Scientist: The target is an actinomycete protein of the glyoxalase/bleomycin resistance protein/dioxygenase superfamily.

Its sequence: MTHIGSAFLPVSDPEAAAKWYSGTFGWQVLSIEDHAAVLQTSGSAKLTLMGPKSGISAQPGLAWAPFNLIAADLDELRERLNQIGGDVGEVNGDDETCFWFTAKDSDGNTLLIADR

The starting design, a 93-residue minibinder: SKLTEEQKEKSIKILNKFSDLFKKYMVDPEDRHDLLVQIAALILLVNENKVTLEDLAQFREFVRGLIEADPETTEEFMKEFNEVLKELEELRH

The predicted pose of the binder on its target:
Amino acid sequence: MTHIGSAFLPVSDPEAAAKWYSGTFGWQVLSIEDHAAVLQTSGSAKLTLMGPKSGISAQPGLAWAPFNLIAADLDELRERLNQIGGDVGEVNGDDETCFWFTAKDSDGNTLLIADR
Amino acid sequence: SKLTEEQKEKSIKILNKFSDLFKKYMVDPEDRHDLLVQIAALILLVNENKVTLEDLAQFREFVRGLIEADPETTEEFMKEFNEVLKELEELRH
């Protein structure tokens, strides 16, 4: 069985970004170093936040989402993201595919959140 | 650098071509579903003027890597996929 071990995301400050993701999604911070931070998501995958000292070539503020987030309660998460100023988009999709919306993290990276 | 209106229209057409290819060739329904949603979200963001040429170049390399690494990718799929990748690469004229 093969599964994603970690998703990688460019951030400007690994510690600040780790606090944002932990506070927003309730994920446990596993490590914080000068070059990167790692969180355990609610599933098996981790999120690795790559800072400028990591050598990552991508700049923070990705305009497209390299991974998706699955949320059981889209309305609750959308409300939470709106309260913290996450540039939350309108809900799109339908019952045939899924419902989804976009938002931004603290570095302006695009988040794609779907119910399935 | 921001997209011109012509580049915006062309990029949306190209992104829809990727969606059509994924519907035609991808067998795993979960992978296909996830990728189609990602394309739909990117089209929305292009329409909202939130996507640059540099962003599309990064997306091009991401999706190239994803499809090339997939062991289920057939030669037929790869051929048609490369044609659409070339269209995206040539967006600057």

Where does it sit?

Colleague: Across a patch of strands and loops. The binder's second helix lies against target Cys98, Trp100 and Leu112 and hydrogen-bonds to Asn68. Its third helix meets a target loop at Ala63, Trp64 and Pro66. All structures and binding effects here are computed, not measured.

Scientist: Say whether the binder mutations Val37Leu/Glu68Gln raise binding.

Colleague: They do, greatly, in the prediction, and this candidate becomes the reference that new mutations are added to. On helix 2, Leu37 meets target Cys98, Trp100 and Leu112 as valine does, and its extra carbon may fill that hydrophobic patch better. Binder Gln38 also gains a hydrogen bond to target Asn68. The binder's loop position 68 makes no lasting contact either way, so leucine is the likelier contributor, though it isn't isolated.

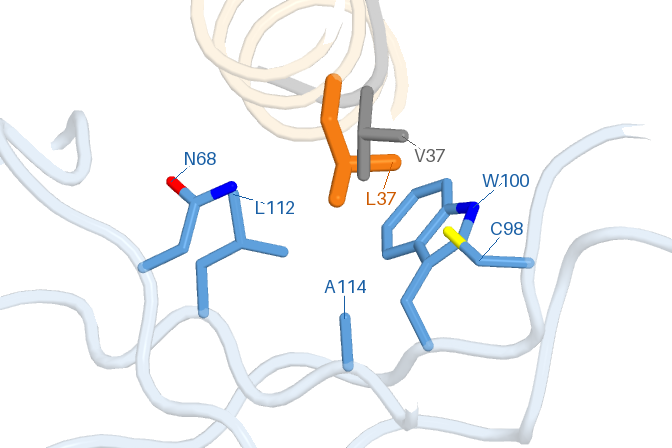
Val37Leu beside target Cys98, Trp100 and Leu112, with the old side chain gray, the new one orange and target residues blue. These views use one predicted model apiece and draw its polar contacts as dashes; some don't hold up in repeat predictions, and the text doesn't count them.

Scientist: Relative to the reference, would Ala41Ser/Asp55Glu be expected to raise or lower binding?

Colleague: Lower it, most likely by a lot. Ser41 keeps alanine's place against target Trp100 and Leu112, where a hydroxyl may be costly to bury. On helix 3, Glu55 still touches target Ala63. Binder Gln38 also leaves target Asn68 and Leu112 for the backbone of Ala65.

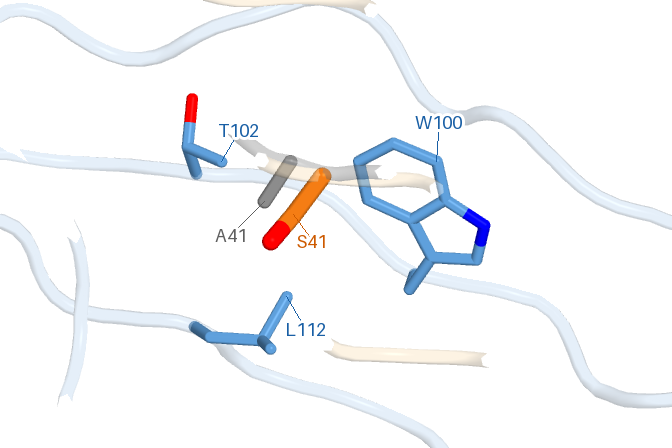
Ala41Ser with target Trp100, Thr102 and Leu112.

Scientist: Tighter or looser binding after Leu37Met/Asp55Gln?

Colleague: Neither, really, as modelled, so the reference stands. Met37 keeps leucine's partners and reaches target Ala114, while Gln55 stays against target Ala63 and adds a hydrogen bond to the Gly61 backbone. The cost of ordering longer, flexible side chains may offset those additions.

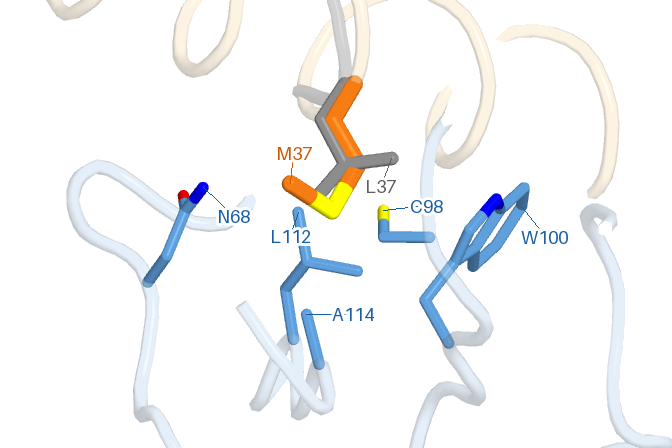
Leu37Met with target Cys98, Trp100, Leu112 and Ala114.

Scientist: Should I prioritize Asp34Tyr/Gln58Leu when choosing which binders to make?

Colleague: No, deprioritize it; predicted binding falls steeply. Binder Asp34 hydrogen-bonds to target Asn68, whereas tyrosine lies against Phe67 and Asn68 and bonds to the Pro66 backbone. Binder Gln38 loses its Asn68 bond too. On helix 3, Leu58 gives up a bond to the target's Gln59 backbone and most of the contact with Trp64. Either mutation could be responsible.

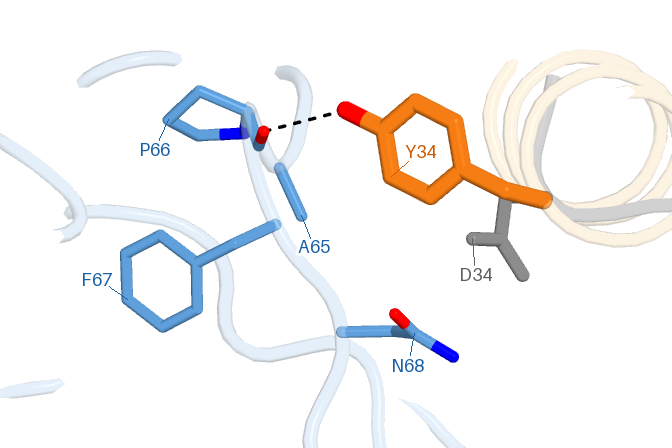
Asp34Tyr with target Pro66, Phe67 and Asn68.

Scientist: How does Phe62His/Glu90Ala fare against the target?

Colleague: It is predicted to fare better, and becomes the reference. On helix 3, His62 rests against target Trp64 and Pro66 like phenylalanine, but with a smaller, more polar ring. Binder position 90, on helix 4, has no stable contact before or after. The binder's Asp55 backbone gains a hydrogen bond to Trp64, but its Asp34 side chain loses the bond to Asn68, and its Lys50 loses a salt bridge to target Asp87. These mixed changes don't clearly explain the gain.

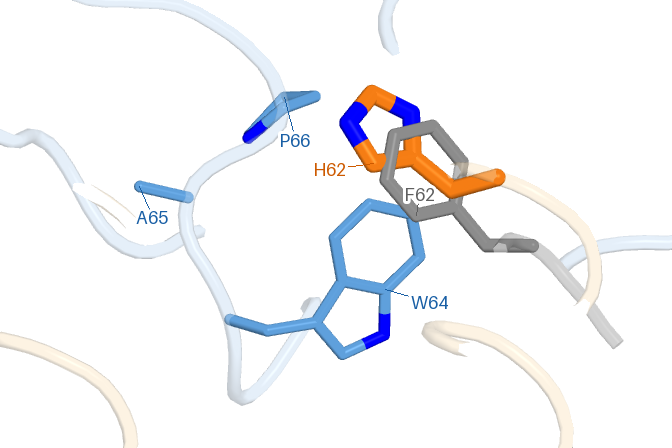
Phe62His with target Trp64, Ala65 and Pro66.

Scientist: Does Leu37Arg/Leu45Ala raise binding?

Colleague: It doesn't; it sharply lowers predicted binding. Arg37 keeps leucine's partners and adds hydrogen bonds to target Asn68 and the Arg116 backbone, but these may not repay placing a charge in a hydrophobic patch. Binder Gln38 also loses its Asn68 bond. Binder Leu45 only grazes target Ala63, Thr102 and Thr110, and alanine falls short of both threonines.

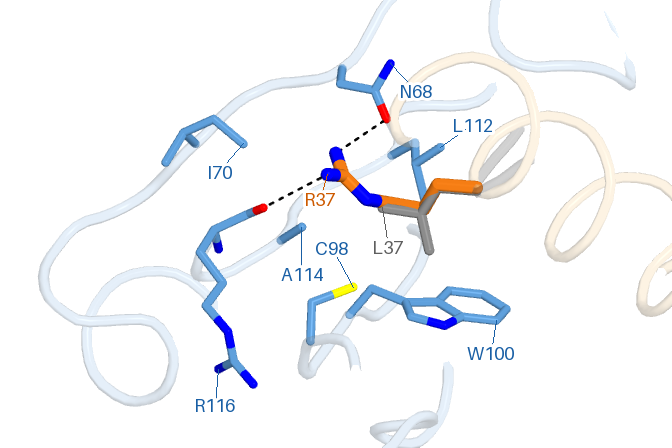
Leu37Arg with target Asn68, Cys98, Trp100, Leu112 and Arg116.

Scientist: Would you expect Leu45Met/His62Tyr to raise or lower binding?

Colleague: Lower it, most likely, and substantially. Met45, like leucine, just skims the target. Tyr62 stays against target Trp64 and Pro66 and adds a hydrogen bond to the Pro66 backbone, while binder Asp55 loses its backbone bond to Trp64. The larger ring may shift helix 3 against that loop, though methionine could share the blame.

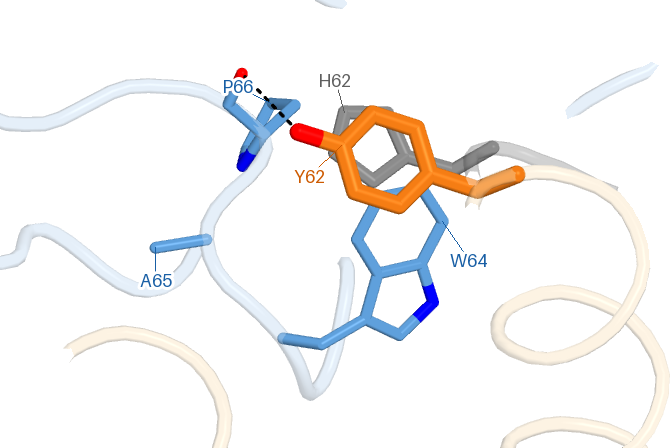
His62Tyr with target Trp64, Ala65 and Pro66.

Scientist: Tighter or looser after Gln38Gly/Leu42Phe?

Colleague: Much looser, by the prediction, and the binder can't be placed reliably. Glycine removes the side chain that bonds to target Asn68 and touches Leu112, and it tends to weaken helices. Phenylalanine adds bulk where Leu42 only brushes target Ala63 and Trp64. Either might unseat helix 2.

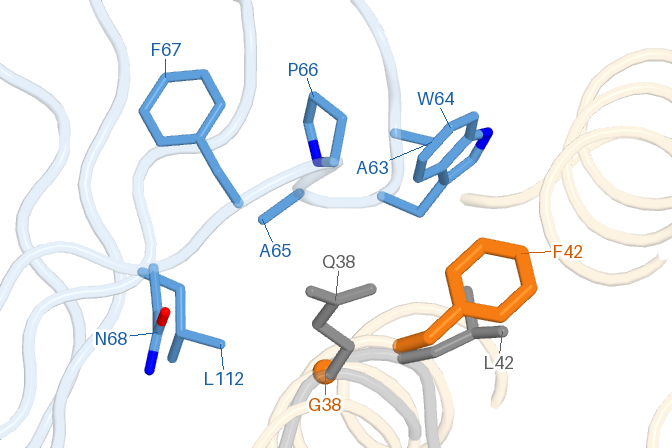
Gln38Gly/Leu42Phe with target Ala63, Trp64, Asn68 and Leu112.

Scientist: Does Lys24Glu/Leu44His deserve priority?

Colleague: No; computed binding drops a long way. Position 24, on binder helix 1, has no lasting target contact with either charge. His44 meets target Trp100 as leucine does, but its polar ring probably makes a poorer hydrophobic cover. Binder Ala40 also loses touch with Trp100, and binder Asp55 and Gln58 with target Trp64. An effect of the charge reversal can't be excluded.

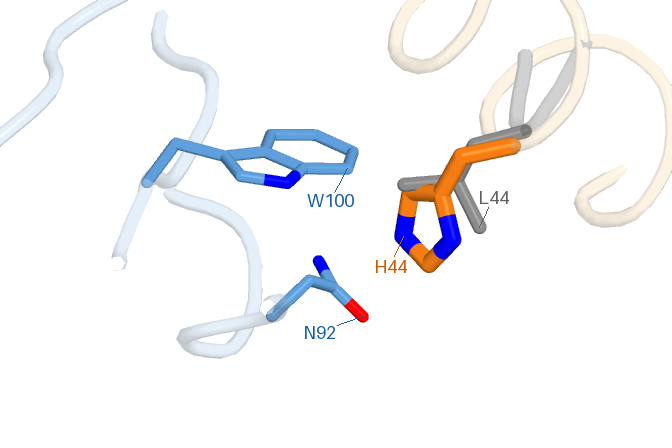
Leu44His with target Asn92 and Trp100.

Scientist: How does Asp34Ala/His62Phe compare with the reference?

Colleague: It is predicted to fare far worse. Binder position 34 loses its backbone hydrogen bond to target Asn68, and Gln38 loses its own bond there. The restored Phe62 still meets target Trp64 and Pro66, but binder Asp55's backbone bond to Trp64 disappears. Weaker polar anchoring of both helices may explain the drop.

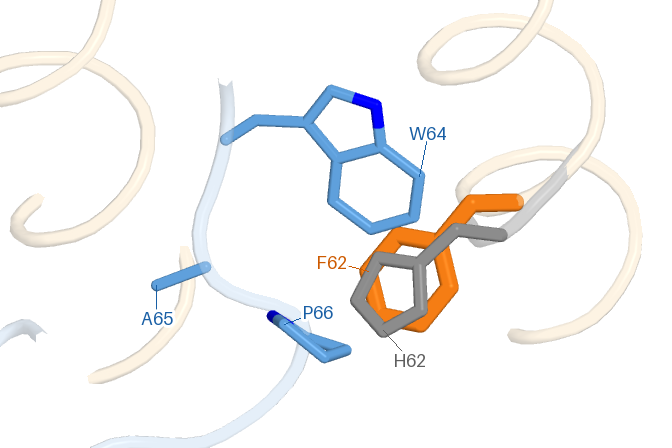
His62Phe with target Trp64, Ala65 and Pro66.

Scientist: Say whether Gln38His/Leu42Ala raises binding.

Colleague: It doesn't; modelled binding is much weaker. His38 still touches target Leu112, but trades the Asn68 hydrogen bond for one to the Ala65 backbone and leans on Phe67. Ala42 loses leucine's light contact with the target loop. Binder His33, Asp34 and Leu37 also lose contacts with target Arg116, Asn68 and Cys98, respectively, suggesting that this end of helix 2 sits less well.

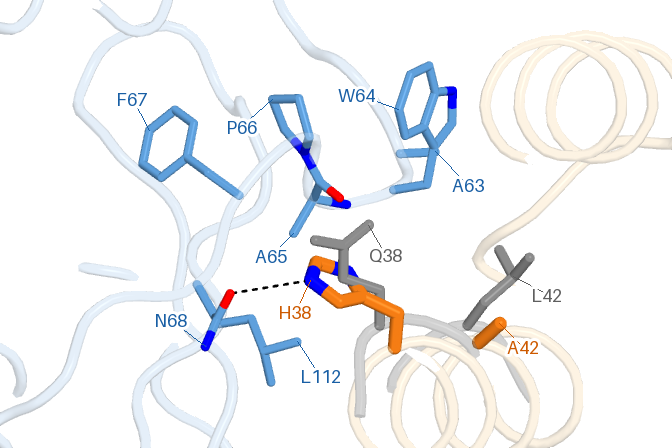
Gln38His/Leu42Ala with target Ala65, Phe67, Asn68 and Leu112.

Scientist: Is Asp34Ala/Leu45Phe expected to raise or lower binding?

Colleague: Neither; it likely leaves binding about unchanged, and the reference stays. Phe45 settles against target Thr102 and Thr110, which leucine hardly reaches, while binder Ala41 loses contact with target Leu112 and binder Asp55 its bond to Trp64. Here Ala34 keeps the backbone bond to target Asn68, so the aspartate side chain seems dispensable, at least alongside Phe45.

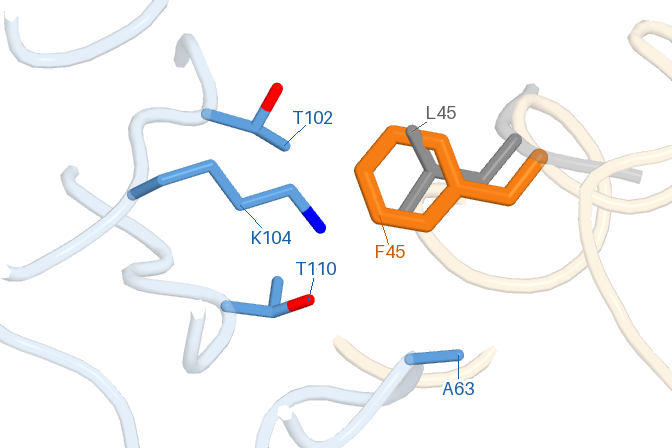
Leu45Phe with target Ala63, Thr102 and Thr110.

Scientist: Tighter or looser with Leu37Tyr/Leu42Pro?

Colleague: Far looser is the prediction, with no dependable bound arrangement. Tyrosine may be too large for leucine's place among target Cys98, Trp100 and Leu112. Proline at binder position 42 lacks the backbone hydrogen that a helix needs and could kink helix 2.

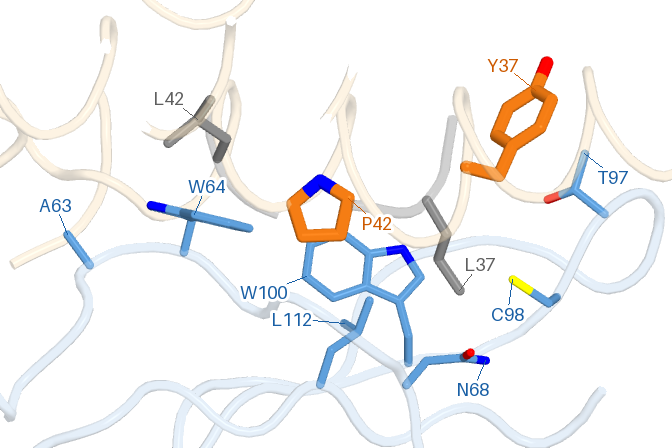
Leu37Tyr/Leu42Pro with target Trp64, Cys98, Trp100 and Leu112.

Scientist: Should I prioritize Asp34Pro/Leu37Tyr?

Colleague: No; expected binding falls heavily, and the binder's placement is again uncertain. Proline could distort the binder backbone where it bonds to target Asn68, and Tyr37 may crowd the hydrophobic patch. Both tyrosine candidates also carry a proline, so tyrosine's own effect is unresolved.

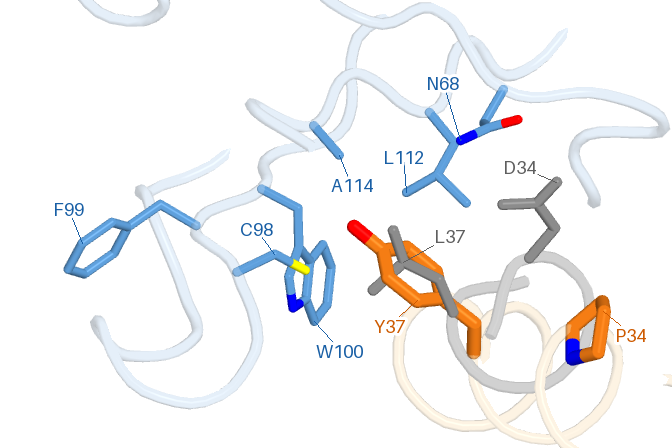
Asp34Pro/Leu37Tyr with target Asn68, Cys98, Trp100 and Leu112.

Scientist: Briefly, how does Ala41Trp/Asp55Arg fare?

Colleague: Much worse, as computed, and no trustworthy complex emerges. Binder Ala41 lies close against target Trp100 and Leu112, probably leaving no room for tryptophan. Arg55 reverses the charge and adds length beside target Ala63 and Trp64, which could also hurt.

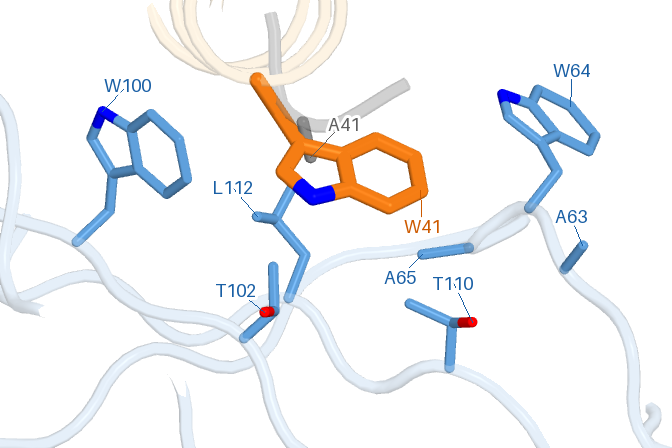
Ala41Trp with target Trp100, Thr102 and Leu112.

Scientist: Does Ile12Ala/Val27Pro raise binding?

Colleague: It does in the prediction, and this candidate becomes the reference. Neither binder position holds a contact with the target, before or after, so the interface doesn't explain it. Pro27 might stiffen the loop leading into helix 2, and the smaller Ala12 might change how helix 1 settles, but both ideas are conjecture.

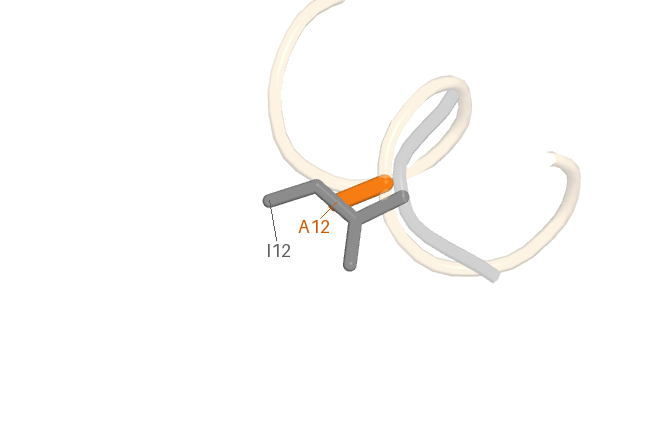
Ile12Ala, with no target residue near enough to be drawn.

Scientist: Relative to that reference, would Ala40Leu/Phe59Gly raise or lower binding?

Colleague: It is expected to lower it greatly, and the binder finds no convincing position. Glycine removes the ring that binder Phe59 lays against target Trp64 and may destabilize helix 3. Leu40 may also crowd target Trp100, which alanine already reaches.

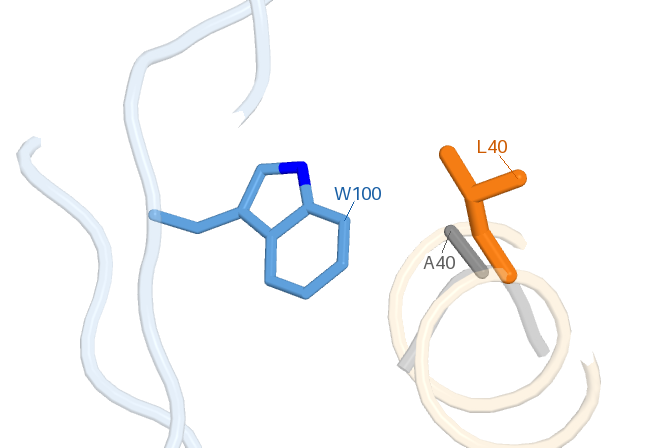
Ala40Leu with target Trp100.

Scientist: Tighter or looser after Leu44Asn/Phe59Gly?

Colleague: Much looser, as predicted, again without a reliable placement. The Phe59 ring is gone from beside target Trp64, and polar asparagine replaces the leucine that covers target Trp100. Both tryptophans probably lose hydrophobic partners, though the two effects can't be separated.

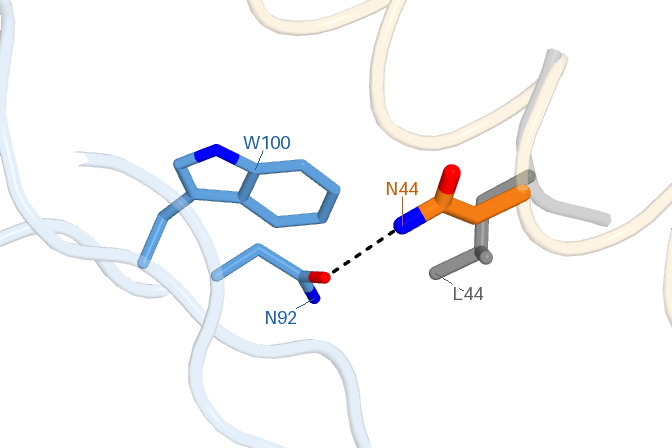
Leu44Asn with target Asn92 and Trp100.

Scientist: Which candidate is best overall?

Colleague: The one carrying Ile12Ala/Val27Pro/Val37Leu/Phe62His/Glu68Gln/Glu90Ala. It is predicted to bind far better than the start, with a confidently modelled interface.

Its sequence: SKLTEEQKEKSAKILNKFSDLFKKYMPDPEDRHDLLLQIAALILLVNENKVTLEDLAQFREHVRGLIQADPETTEEFMKEFNEVLKELEALRH

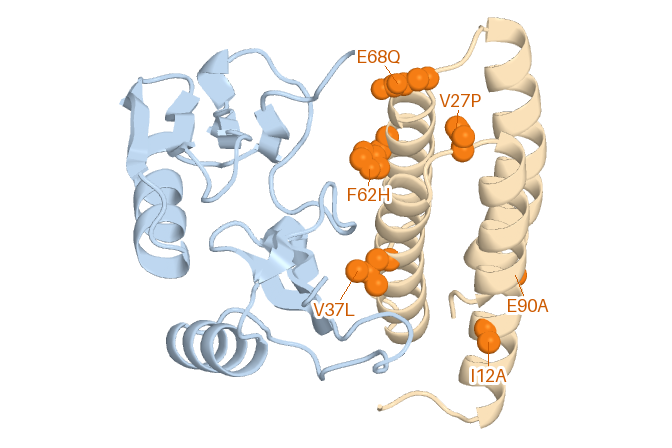
The whole final complex, with the target pale blue, the binder pale orange and side chains that differ from the start as orange spheres.

Scientist: What does this target want from a binder?

Colleague: The predictions favor hydrophobic cover for its Trp100 and Trp64, with hydrogen bonds alongside. Since the mutations come in pairs, the preference at each position is an inference.

On binder helix 2, they favor a medium-sized nonpolar side chain at 37, leucine or perhaps methionine, against target Cys98, Trp100 and Leu112. Small alanines at 40 and 41 and leucine at 44 complete the cover of Trp100. Binder Gln38 and the backbone at 34 bond to target Asn68, while binder His33 meets target Cys98 and Arg116. At the edge, binder position 45 appears to accept leucine or phenylalanine.

On helix 3, they favor Gln58 and aromatic Phe59 against target Trp64, with a compact histidine at 62 beside Trp64 and Pro66. Binder Asp55 touches target Ala63 and bonds through its backbone to Trp64, and glutamine seems tolerated there.

They disfavor candidates that put charge at binder position 37, polar groups at 41 or 44, bulk at 40 or 41, or glycine or proline in the contacting helices. A new hydrogen bond is no assurance of better predicted binding, especially when it comes with the loss of one to target Asn68 or Trp64.